Scientist: The target is an acyl carrier protein from Microbacteriaceae, and the binder is a nanobody of 116 residues.

The target sequence is MTDVLLALKRIISTYSDLPSERVGEASTLAELDVDSIFAVELILEIEQLFGVRLSLDEIVADETLGMLADRIINHS

The starting nanobody is QVQLQESGGGLVQPGGSLRLSCAASGDVFRIKSIGWYRQSPGKQRELVATIFRDGLALHVYSVKGRFTISRENAKNAWYLQMNSLKPEDTGVYYCHARMGRDDESWGQGTQVTVSS

Where do they meet?

Colleague: On a mostly helical face of the target, where Ile11, Tyr15 and Leu49 lie among charged residues such as Arg10, Asp17 and Asp35. The nanobody uses all three CDR loops and some framework. Numbering runs sequentially along each chain, with no antibody scheme. Every structure and change in binding here is a prediction, not a measurement.

Scientist: The first round makes p.Phe52Glu and p.Asp54Tyr in the binder's CDR2. What happens?

Colleague: Computed binding goes down sharply, so the starting design remains the current lead. Phe52 rests against target Arg10 and Ile11, and Asp54 forms a salt bridge with that arginine. The variant has no reliable pose, but losing both a hydrophobic contact and a charge pair is a plausible cause.

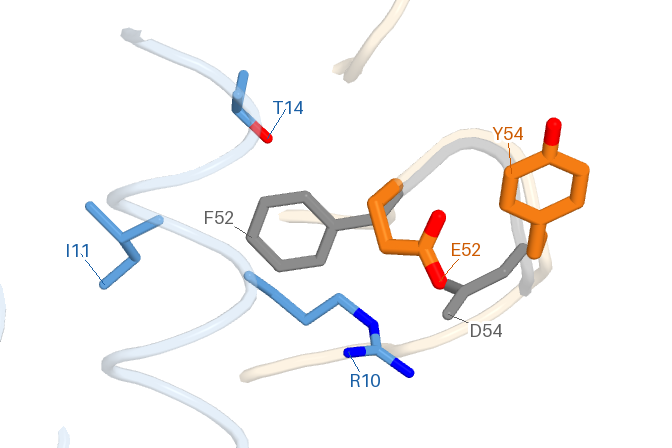
Mutations p.Phe52Glu and p.Asp54Tyr are overlaid on the earlier pose, with old side chains gray, new ones orange, and target Arg10, Ile11 and Thr14 blue. Only one of the repeated predictions is pictured each time, with dashes for its possible hydrogen bonds; the discussion ignores those that don't recur across predictions.

Scientist: What about p.Ser33Asp in CDR1 with p.Gly100Tyr in CDR3?

Colleague: Predicted affinity is much lower. Both original residues graze target Thr14, and Gly100 also grazes target Tyr15. The variant cannot be placed confidently; perhaps there is little room for added charge or bulk.

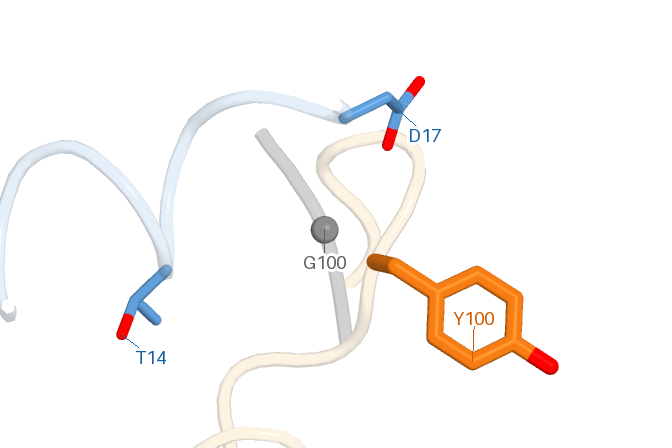
Mutation p.Gly100Tyr is overlaid on the earlier pose near target Thr14 and Asp17.

Scientist: And p.Phe52Leu with p.Leu58Phe, both in CDR2?

Colleague: That is far inferior by the score, with no dependable pose. The ring leaves target Arg10 and Ile11 for the position where Leu58 meets target Ala7 and Leu49. Composition is unchanged, which suggests that shape and placement matter beyond hydrophobicity.

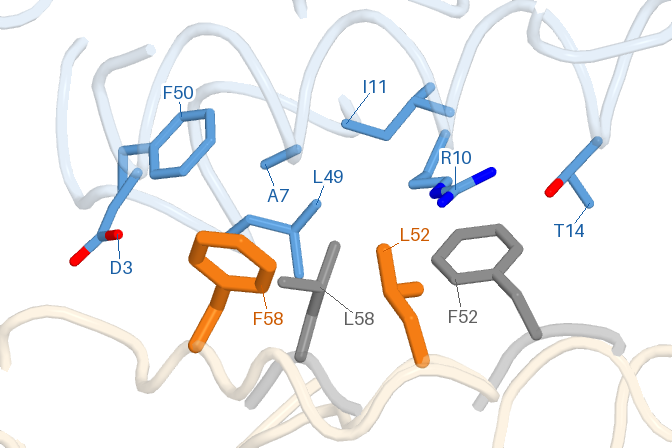
Mutations p.Leu58Phe and p.Phe52Leu appear with target Ala7, Arg10, Ile11 and Leu49.

Scientist: How do p.His59Tyr in CDR2 and p.Arg101Gln in CDR3 fare?

Colleague: Predicted affinity increases greatly, and this becomes the current lead. Arg101 lies against target Tyr15 and pairs with target Asp35. Gln101 gives up the salt bridge but hydrogen bonds to the backbone of target Asp33 and Asp35, contacts target Tyr15 and Phe38, and makes a main-chain hydrogen bond with that tyrosine. A shorter, neutral amide may suit this loop's backbone.

Elsewhere, binder Lys32 gains a hydrogen bond to the backbone of target Ser13, Leu58 reaches target Ile11, and Arg98 pairs with target Glu41. Position 59 only brushes target Leu49 either way, so the contacts point toward Gln101, although neither mutation is isolated.

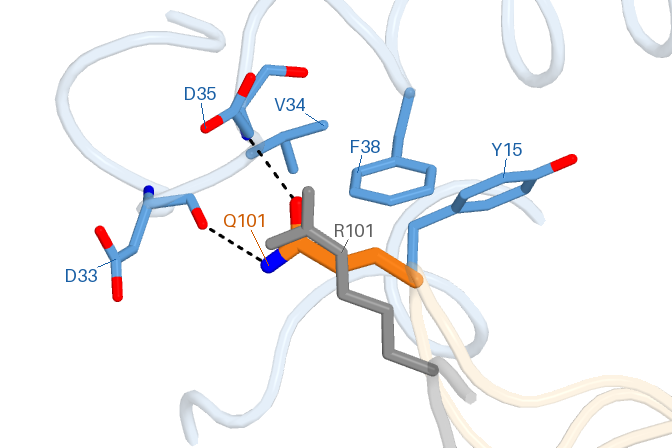
Mutation p.Arg101Gln appears with target Tyr15, Asp33, Asp35 and Phe38.

Scientist: On that lead, what do p.Asp54Ser, p.Leu56Phe, p.Tyr59Met and p.Asp102Asn do?

Colleague: Computed binding goes down steeply, and the pose becomes uncertain. Serine cannot keep Asp54's salt bridge to target Arg10. That is one suspect, but Leu56, beside target Leu6 and Arg10, and Asp102, against target Phe38, change too.

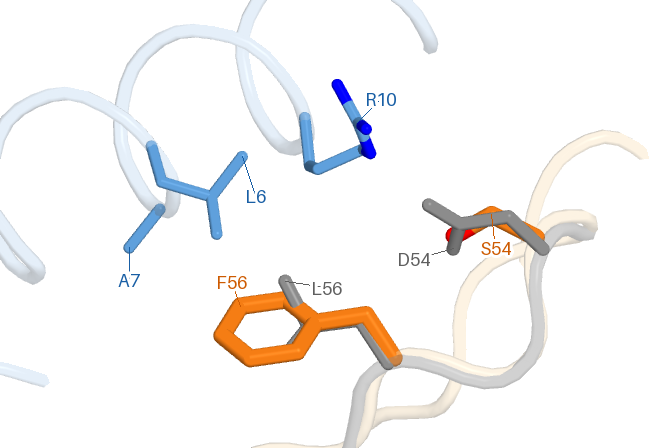
Mutations p.Leu56Phe and p.Asp54Ser are overlaid on the earlier pose near target Leu6, Ala7 and Arg10.

Scientist: What about p.Phe52Leu, p.Asp54Lys, p.Leu56Phe and p.Gly100Asp?

Colleague: The set is predicted to be very harmful. No trustworthy pose emerges, but lysine would put a positive charge beside target Arg10, replacing attraction with repulsion just as the neighboring Phe52 ring is removed.

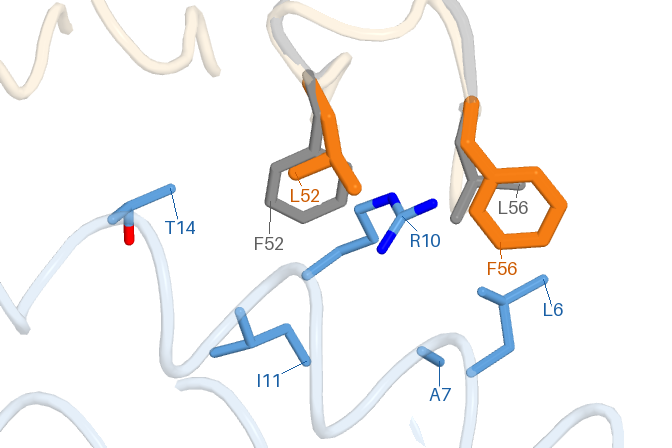
Mutations p.Phe52Leu and p.Leu56Phe are overlaid on the earlier pose near target Leu6, Arg10 and Ile11.

Scientist: The next round pairs p.Arg98Ser with p.Gly100Asp in CDR3.

Colleague: Predicted affinity decreases greatly, with no settled pose. Arg98 lies along target Thr14 and Tyr15 and pairs with target Glu41. A small, neutral serine probably does neither job, and the new aspartate adds negative charge near an already acidic surface.

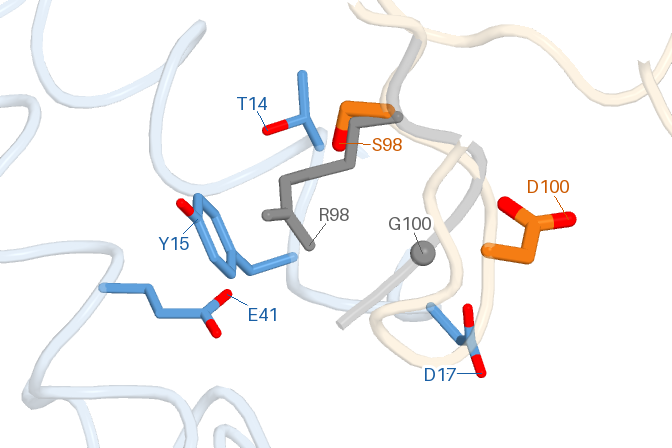
Mutations p.Arg98Ser and p.Gly100Asp are overlaid on the earlier pose near target Thr14, Tyr15, Asp17 and Glu41.

Scientist: And p.Arg98Trp with p.Asp102Glu?

Colleague: That is far inferior by the score, and its placement is unclear. Tryptophan offers bulk but no charge for target Glu41, while glutamate lengthens the acid beside target Phe38. Either could be responsible.

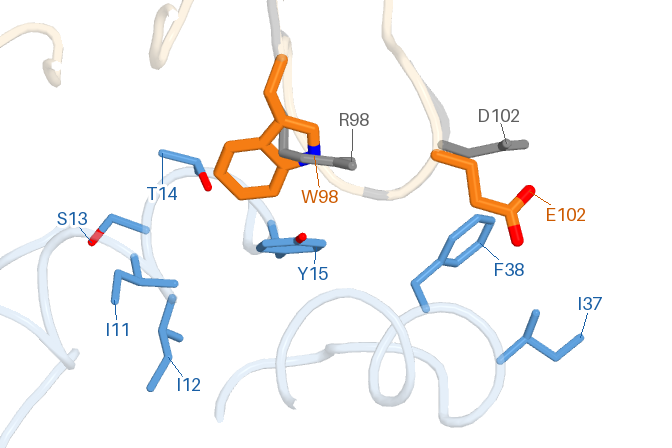
Mutations p.Arg98Trp and p.Asp102Glu are overlaid on the earlier pose near target Thr14, Tyr15 and Phe38.

Scientist: What comes of p.Ser33Ala, p.Phe52Trp, p.Leu56Pro and p.Gly100Ser?

Colleague: Computed binding goes down a long way. Phe52 fits against target Arg10, Ile11 and Thr14, where tryptophan may be too large, and proline may distort CDR2. With four mutations and no reliable pose, those remain guesses.

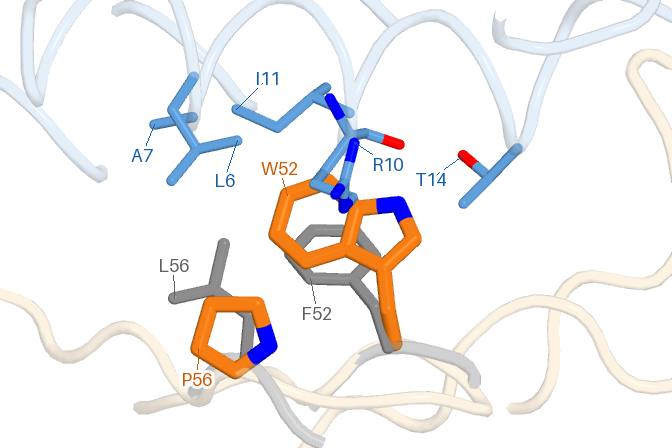
Mutations p.Phe52Trp and p.Leu56Pro are overlaid on the earlier pose near target Leu6, Arg10, Ile11 and Thr14.

Scientist: How about p.Leu56Phe with p.Leu58Met?

Colleague: Predicted affinity is higher, and both enter the current lead. Met58 keeps leucine's contacts with target Ala7, Ile11 and Leu49 and adds target Phe50, perhaps because an unbranched, flexible chain reaches further into that hydrophobic patch. Phe56 stays against target Arg10 but leaves target Leu6. In the framework, Leu47 loses a backbone hydrogen bond to target Gln48, and Val60 loses contact with target Leu49. The gain belongs to the pair.

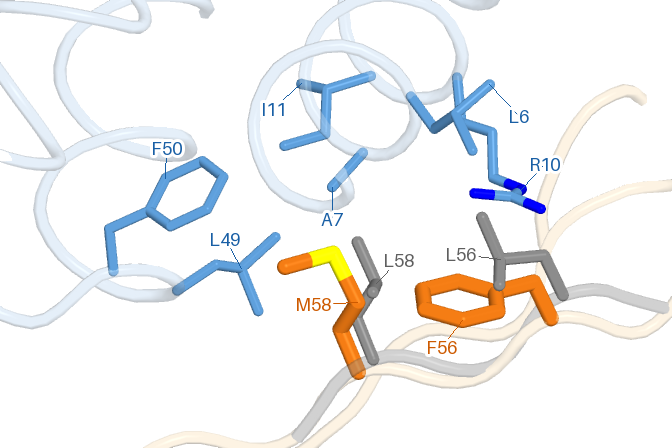
Mutations p.Leu58Met and p.Leu56Phe appear with target Ala7, Arg10, Ile11, Leu49 and Phe50.

Scientist: Next come p.Lys32Arg in CDR1 and p.Gly100Asn.

Colleague: Predicted affinity is much lower, with no convincing pose. Lys32 hydrogen bonds to the backbone of target Ser13 and Ser16 and touches target Thr14, while Gly100 skims target Thr14, Tyr15 and Asp17. Both replacements are larger, but the contacts do not establish a cause.

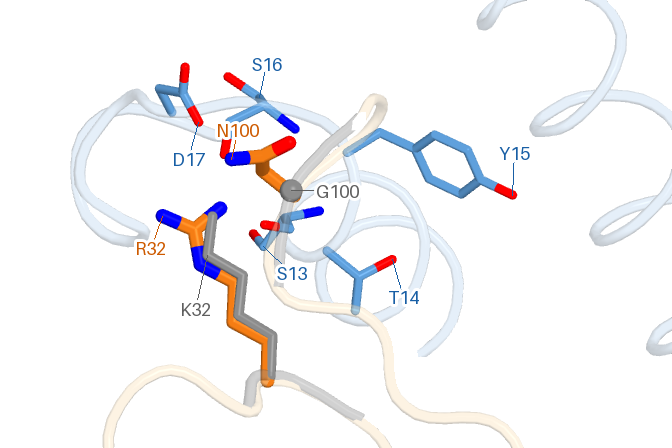
Mutations p.Lys32Arg and p.Gly100Asn are overlaid on the earlier pose near target Ser13 through Asp17.

Scientist: And p.Lys32Arg with p.Ile34Val?

Colleague: That pair is predicted to be very harmful, and the pose is again unresolved. Position 32 keeps its charge, and binder Ile34 has no consistent contact with the target, so the interface offers no clear explanation.

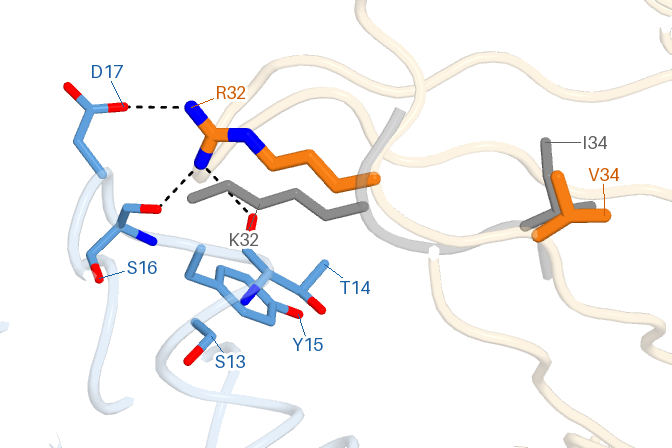
Mutations p.Lys32Arg and p.Ile34Val appear with target Ser13 through Asp17.

Scientist: What about p.Tyr59Arg, p.Gly100Leu, p.Gln101Arg and p.Asp102Glu?

Colleague: Computed binding goes down sharply, leaving no credible pose. Replacing Gln101 may disturb its hydrogen bonds to the backbone of target Asp33 and Asp35, though the other three mutations could also contribute.

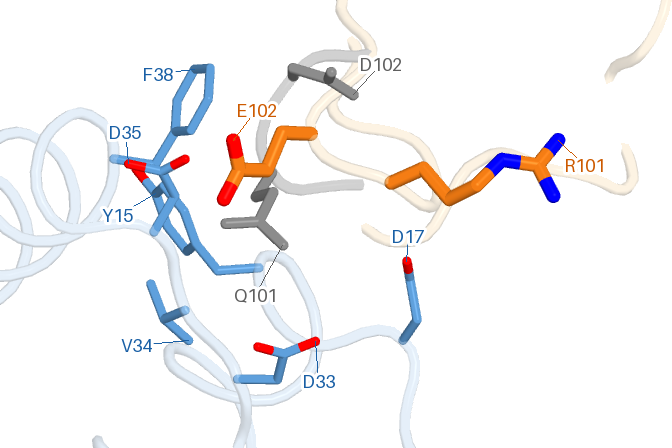
Mutations p.Gln101Arg and p.Asp102Glu are overlaid on the earlier pose near target Tyr15, Asp33, Asp35 and Phe38.

Scientist: This round combines p.Lys32Arg, p.Gly100Asn, p.Asp102Tyr and p.Asp103Thr.

Colleague: It is superior by the score, and all four join the current lead. Arg32 keeps lysine's contacts and adds a salt bridge to target Asp17. Asn100 still only skims the surface, Tyr102 takes over the contact with target Phe38, and position 103 remains without a steady partner. Binder Gln101 gains target Val34, while Met58 loses target Ile11 and Val60 loses target Gln48.

Since the first two mutations alone are predicted to be very harmful, the changes at 102 and 103 make the difference. An aromatic neighbor may suit target Phe38, and shedding two acids may ease repulsion from this acidic protein.

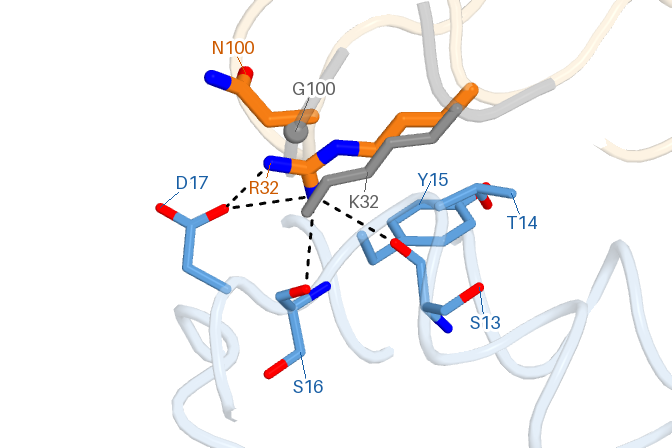
Mutations p.Lys32Arg and p.Gly100Asn appear with target Ser13 through Asp17.

Scientist: What follows from p.Thr50Val, p.Asn100Leu, p.Tyr102Asn and p.Glu104Arg?

Colleague: Predicted affinity decreases greatly, and no firm pose remains. Binder Glu104 sits near target Glu41, so reversing its charge looks attractive. Any benefit may be outweighed by removing the ring against target Phe38, altering Thr50 beside target Leu49, or putting leucine at 100.

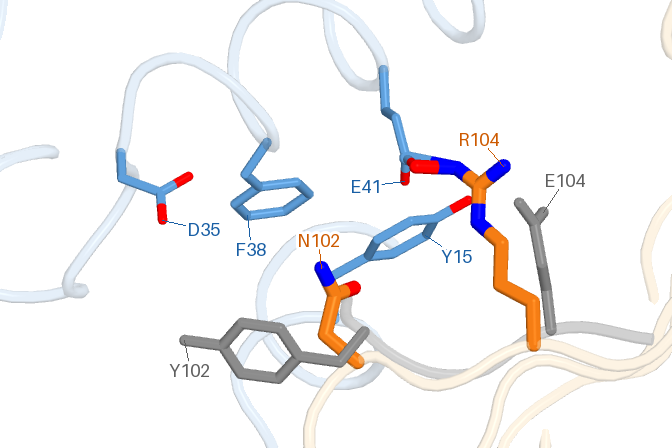
Mutations p.Glu104Arg and p.Tyr102Asn appear with target Tyr15, Asp35, Phe38 and Glu41.

Scientist: And p.Gln101Arg with p.Tyr102Asp?

Colleague: That is far inferior by the score. Arg101 forms salt bridges with target Asp33 and Asp35, but loses the contact with target Val34 and the hydrogen bond to the Asp35 backbone. Asp102 lets go of target Phe38. Binder Arg98 loses its pairing with target Glu41, although Glu104 also moves clear of that acid. The new charge pairs apparently cannot make up for the lost fit.

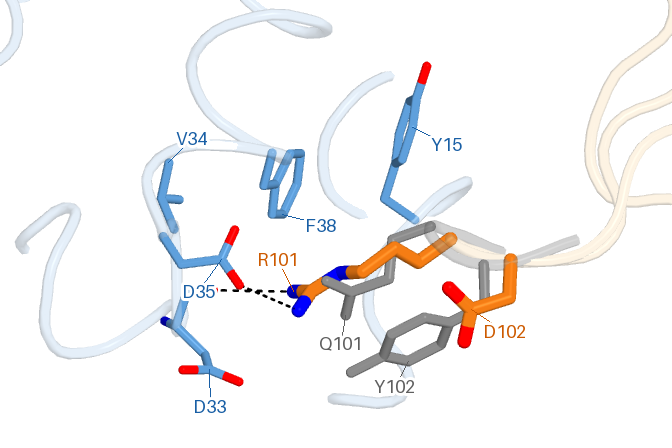
Mutations p.Gln101Arg and p.Tyr102Asp appear with target Asp33, Val34, Asp35 and Phe38.

Scientist: How do p.Phe56Asp and p.Asn100Tyr do?

Colleague: Computed binding goes down steeply, with no dependable pose. Aspartate could in principle pair with target Arg10, but it sacrifices the broad surface that Phe56 lays against it. Tyrosine may also crowd the area around target Thr14 and Asp17.

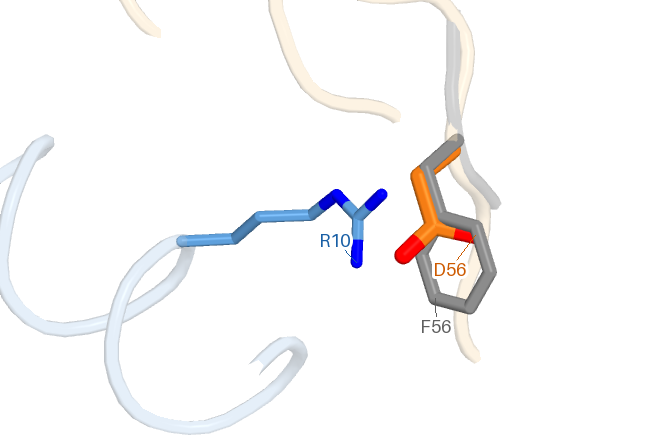
Mutation p.Phe56Asp is overlaid on the earlier pose near target Arg10.

Scientist: What about p.Ser33Pro, p.Phe52Ile, p.Tyr59His and p.Arg98His?

Colleague: Predicted affinity is much lower, and the placement is uncertain. Binder Ser33, Phe52 and Arg98 all touch target Thr14, so three of its neighbors change together. Histidine, short and mostly neutral, is also unlikely to keep the salt bridge to target Glu41.

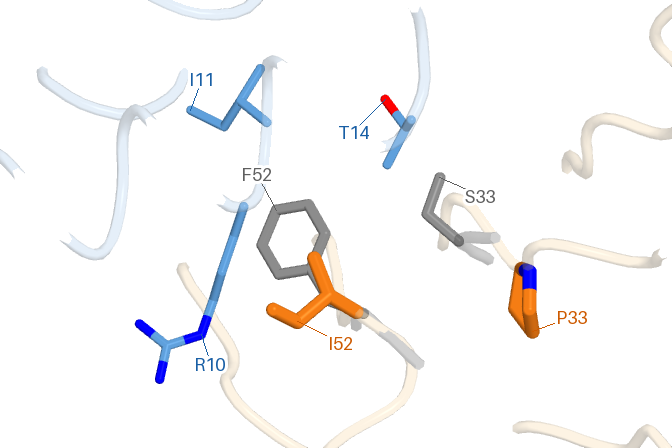
Mutations p.Phe52Ile and p.Ser33Pro are overlaid on the earlier pose near target Arg10, Ile11 and Thr14.

Scientist: And p.Ser33Ala with p.Gln101Arg?

Colleague: The pair is predicted to be very harmful. Ala33 only brushes target Thr14, where serine sits closely. Arg101 gains packing and a salt bridge with target Asp33, but again loses target Val34 and the hydrogen bond to the backbone of target Asp35. That repetition suggests glutamine fits better, though arginine never comes alone.

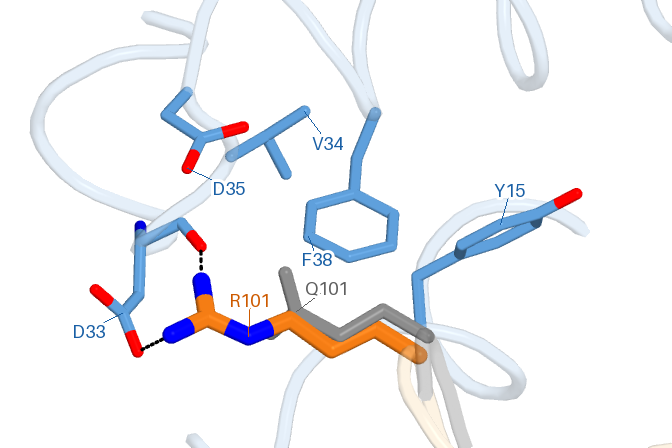
Mutation p.Gln101Arg appears with target Tyr15, Asp33, Val34, Asp35 and Phe38.

Scientist: Which design comes out best overall?

Colleague: The one carrying p.Lys32Arg, p.Leu56Phe, p.Leu58Met, p.His59Tyr, p.Gly100Asn, p.Arg101Gln, p.Asp102Tyr and p.Asp103Thr. Its predicted affinity is far higher than the starting design's, and its interface is modelled with confidence.

Its sequence is QVQLQESGGGLVQPGGSLRLSCAASGDVFRIRSIGWYRQSPGKQRELVATIFRDGFAMYVYSVKGRFTISRENAKNAWYLQMNSLKPEDTGVYYCHARMNQYTESWGQGTQVTVSS

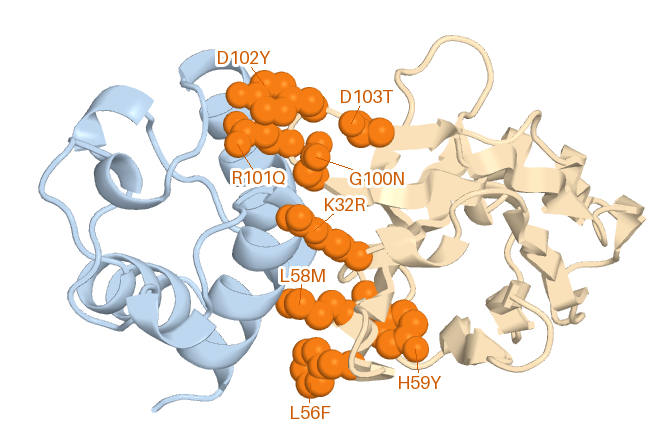
The whole final complex shows the target in pale blue and the binder in pale orange, with side chains that differ from the start as orange spheres.

Scientist: So what does this target want from a binder?

Colleague: In CDR2, the predictions favor Phe52, Asp54 and Phe56 surrounding target Arg10 with rings and an acid, plus a flexible hydrophobic residue at 58 for target Ala7, Leu49 and Phe50. In CDR1, they favor serine at 33 against target Thr14 and a positive hydrogen bond donor at 32 for the nearby backbone. In CDR3, they favor arginine at 98 for target Tyr15 and Glu41, glutamine at 101 for the backbone of target Asp33 and Asp35, and tyrosine at 102 against target Phe38, with a neutral residue at 103.

They disfavor combinations that replace binder Phe52, Asp54 or Arg98, return arginine to 101, or put large or acidic residues at 100. Every round changes several positions, so these preferences are inferences, and context matters: Arg32 and Asn100 are favored here only alongside Tyr102 and Thr103.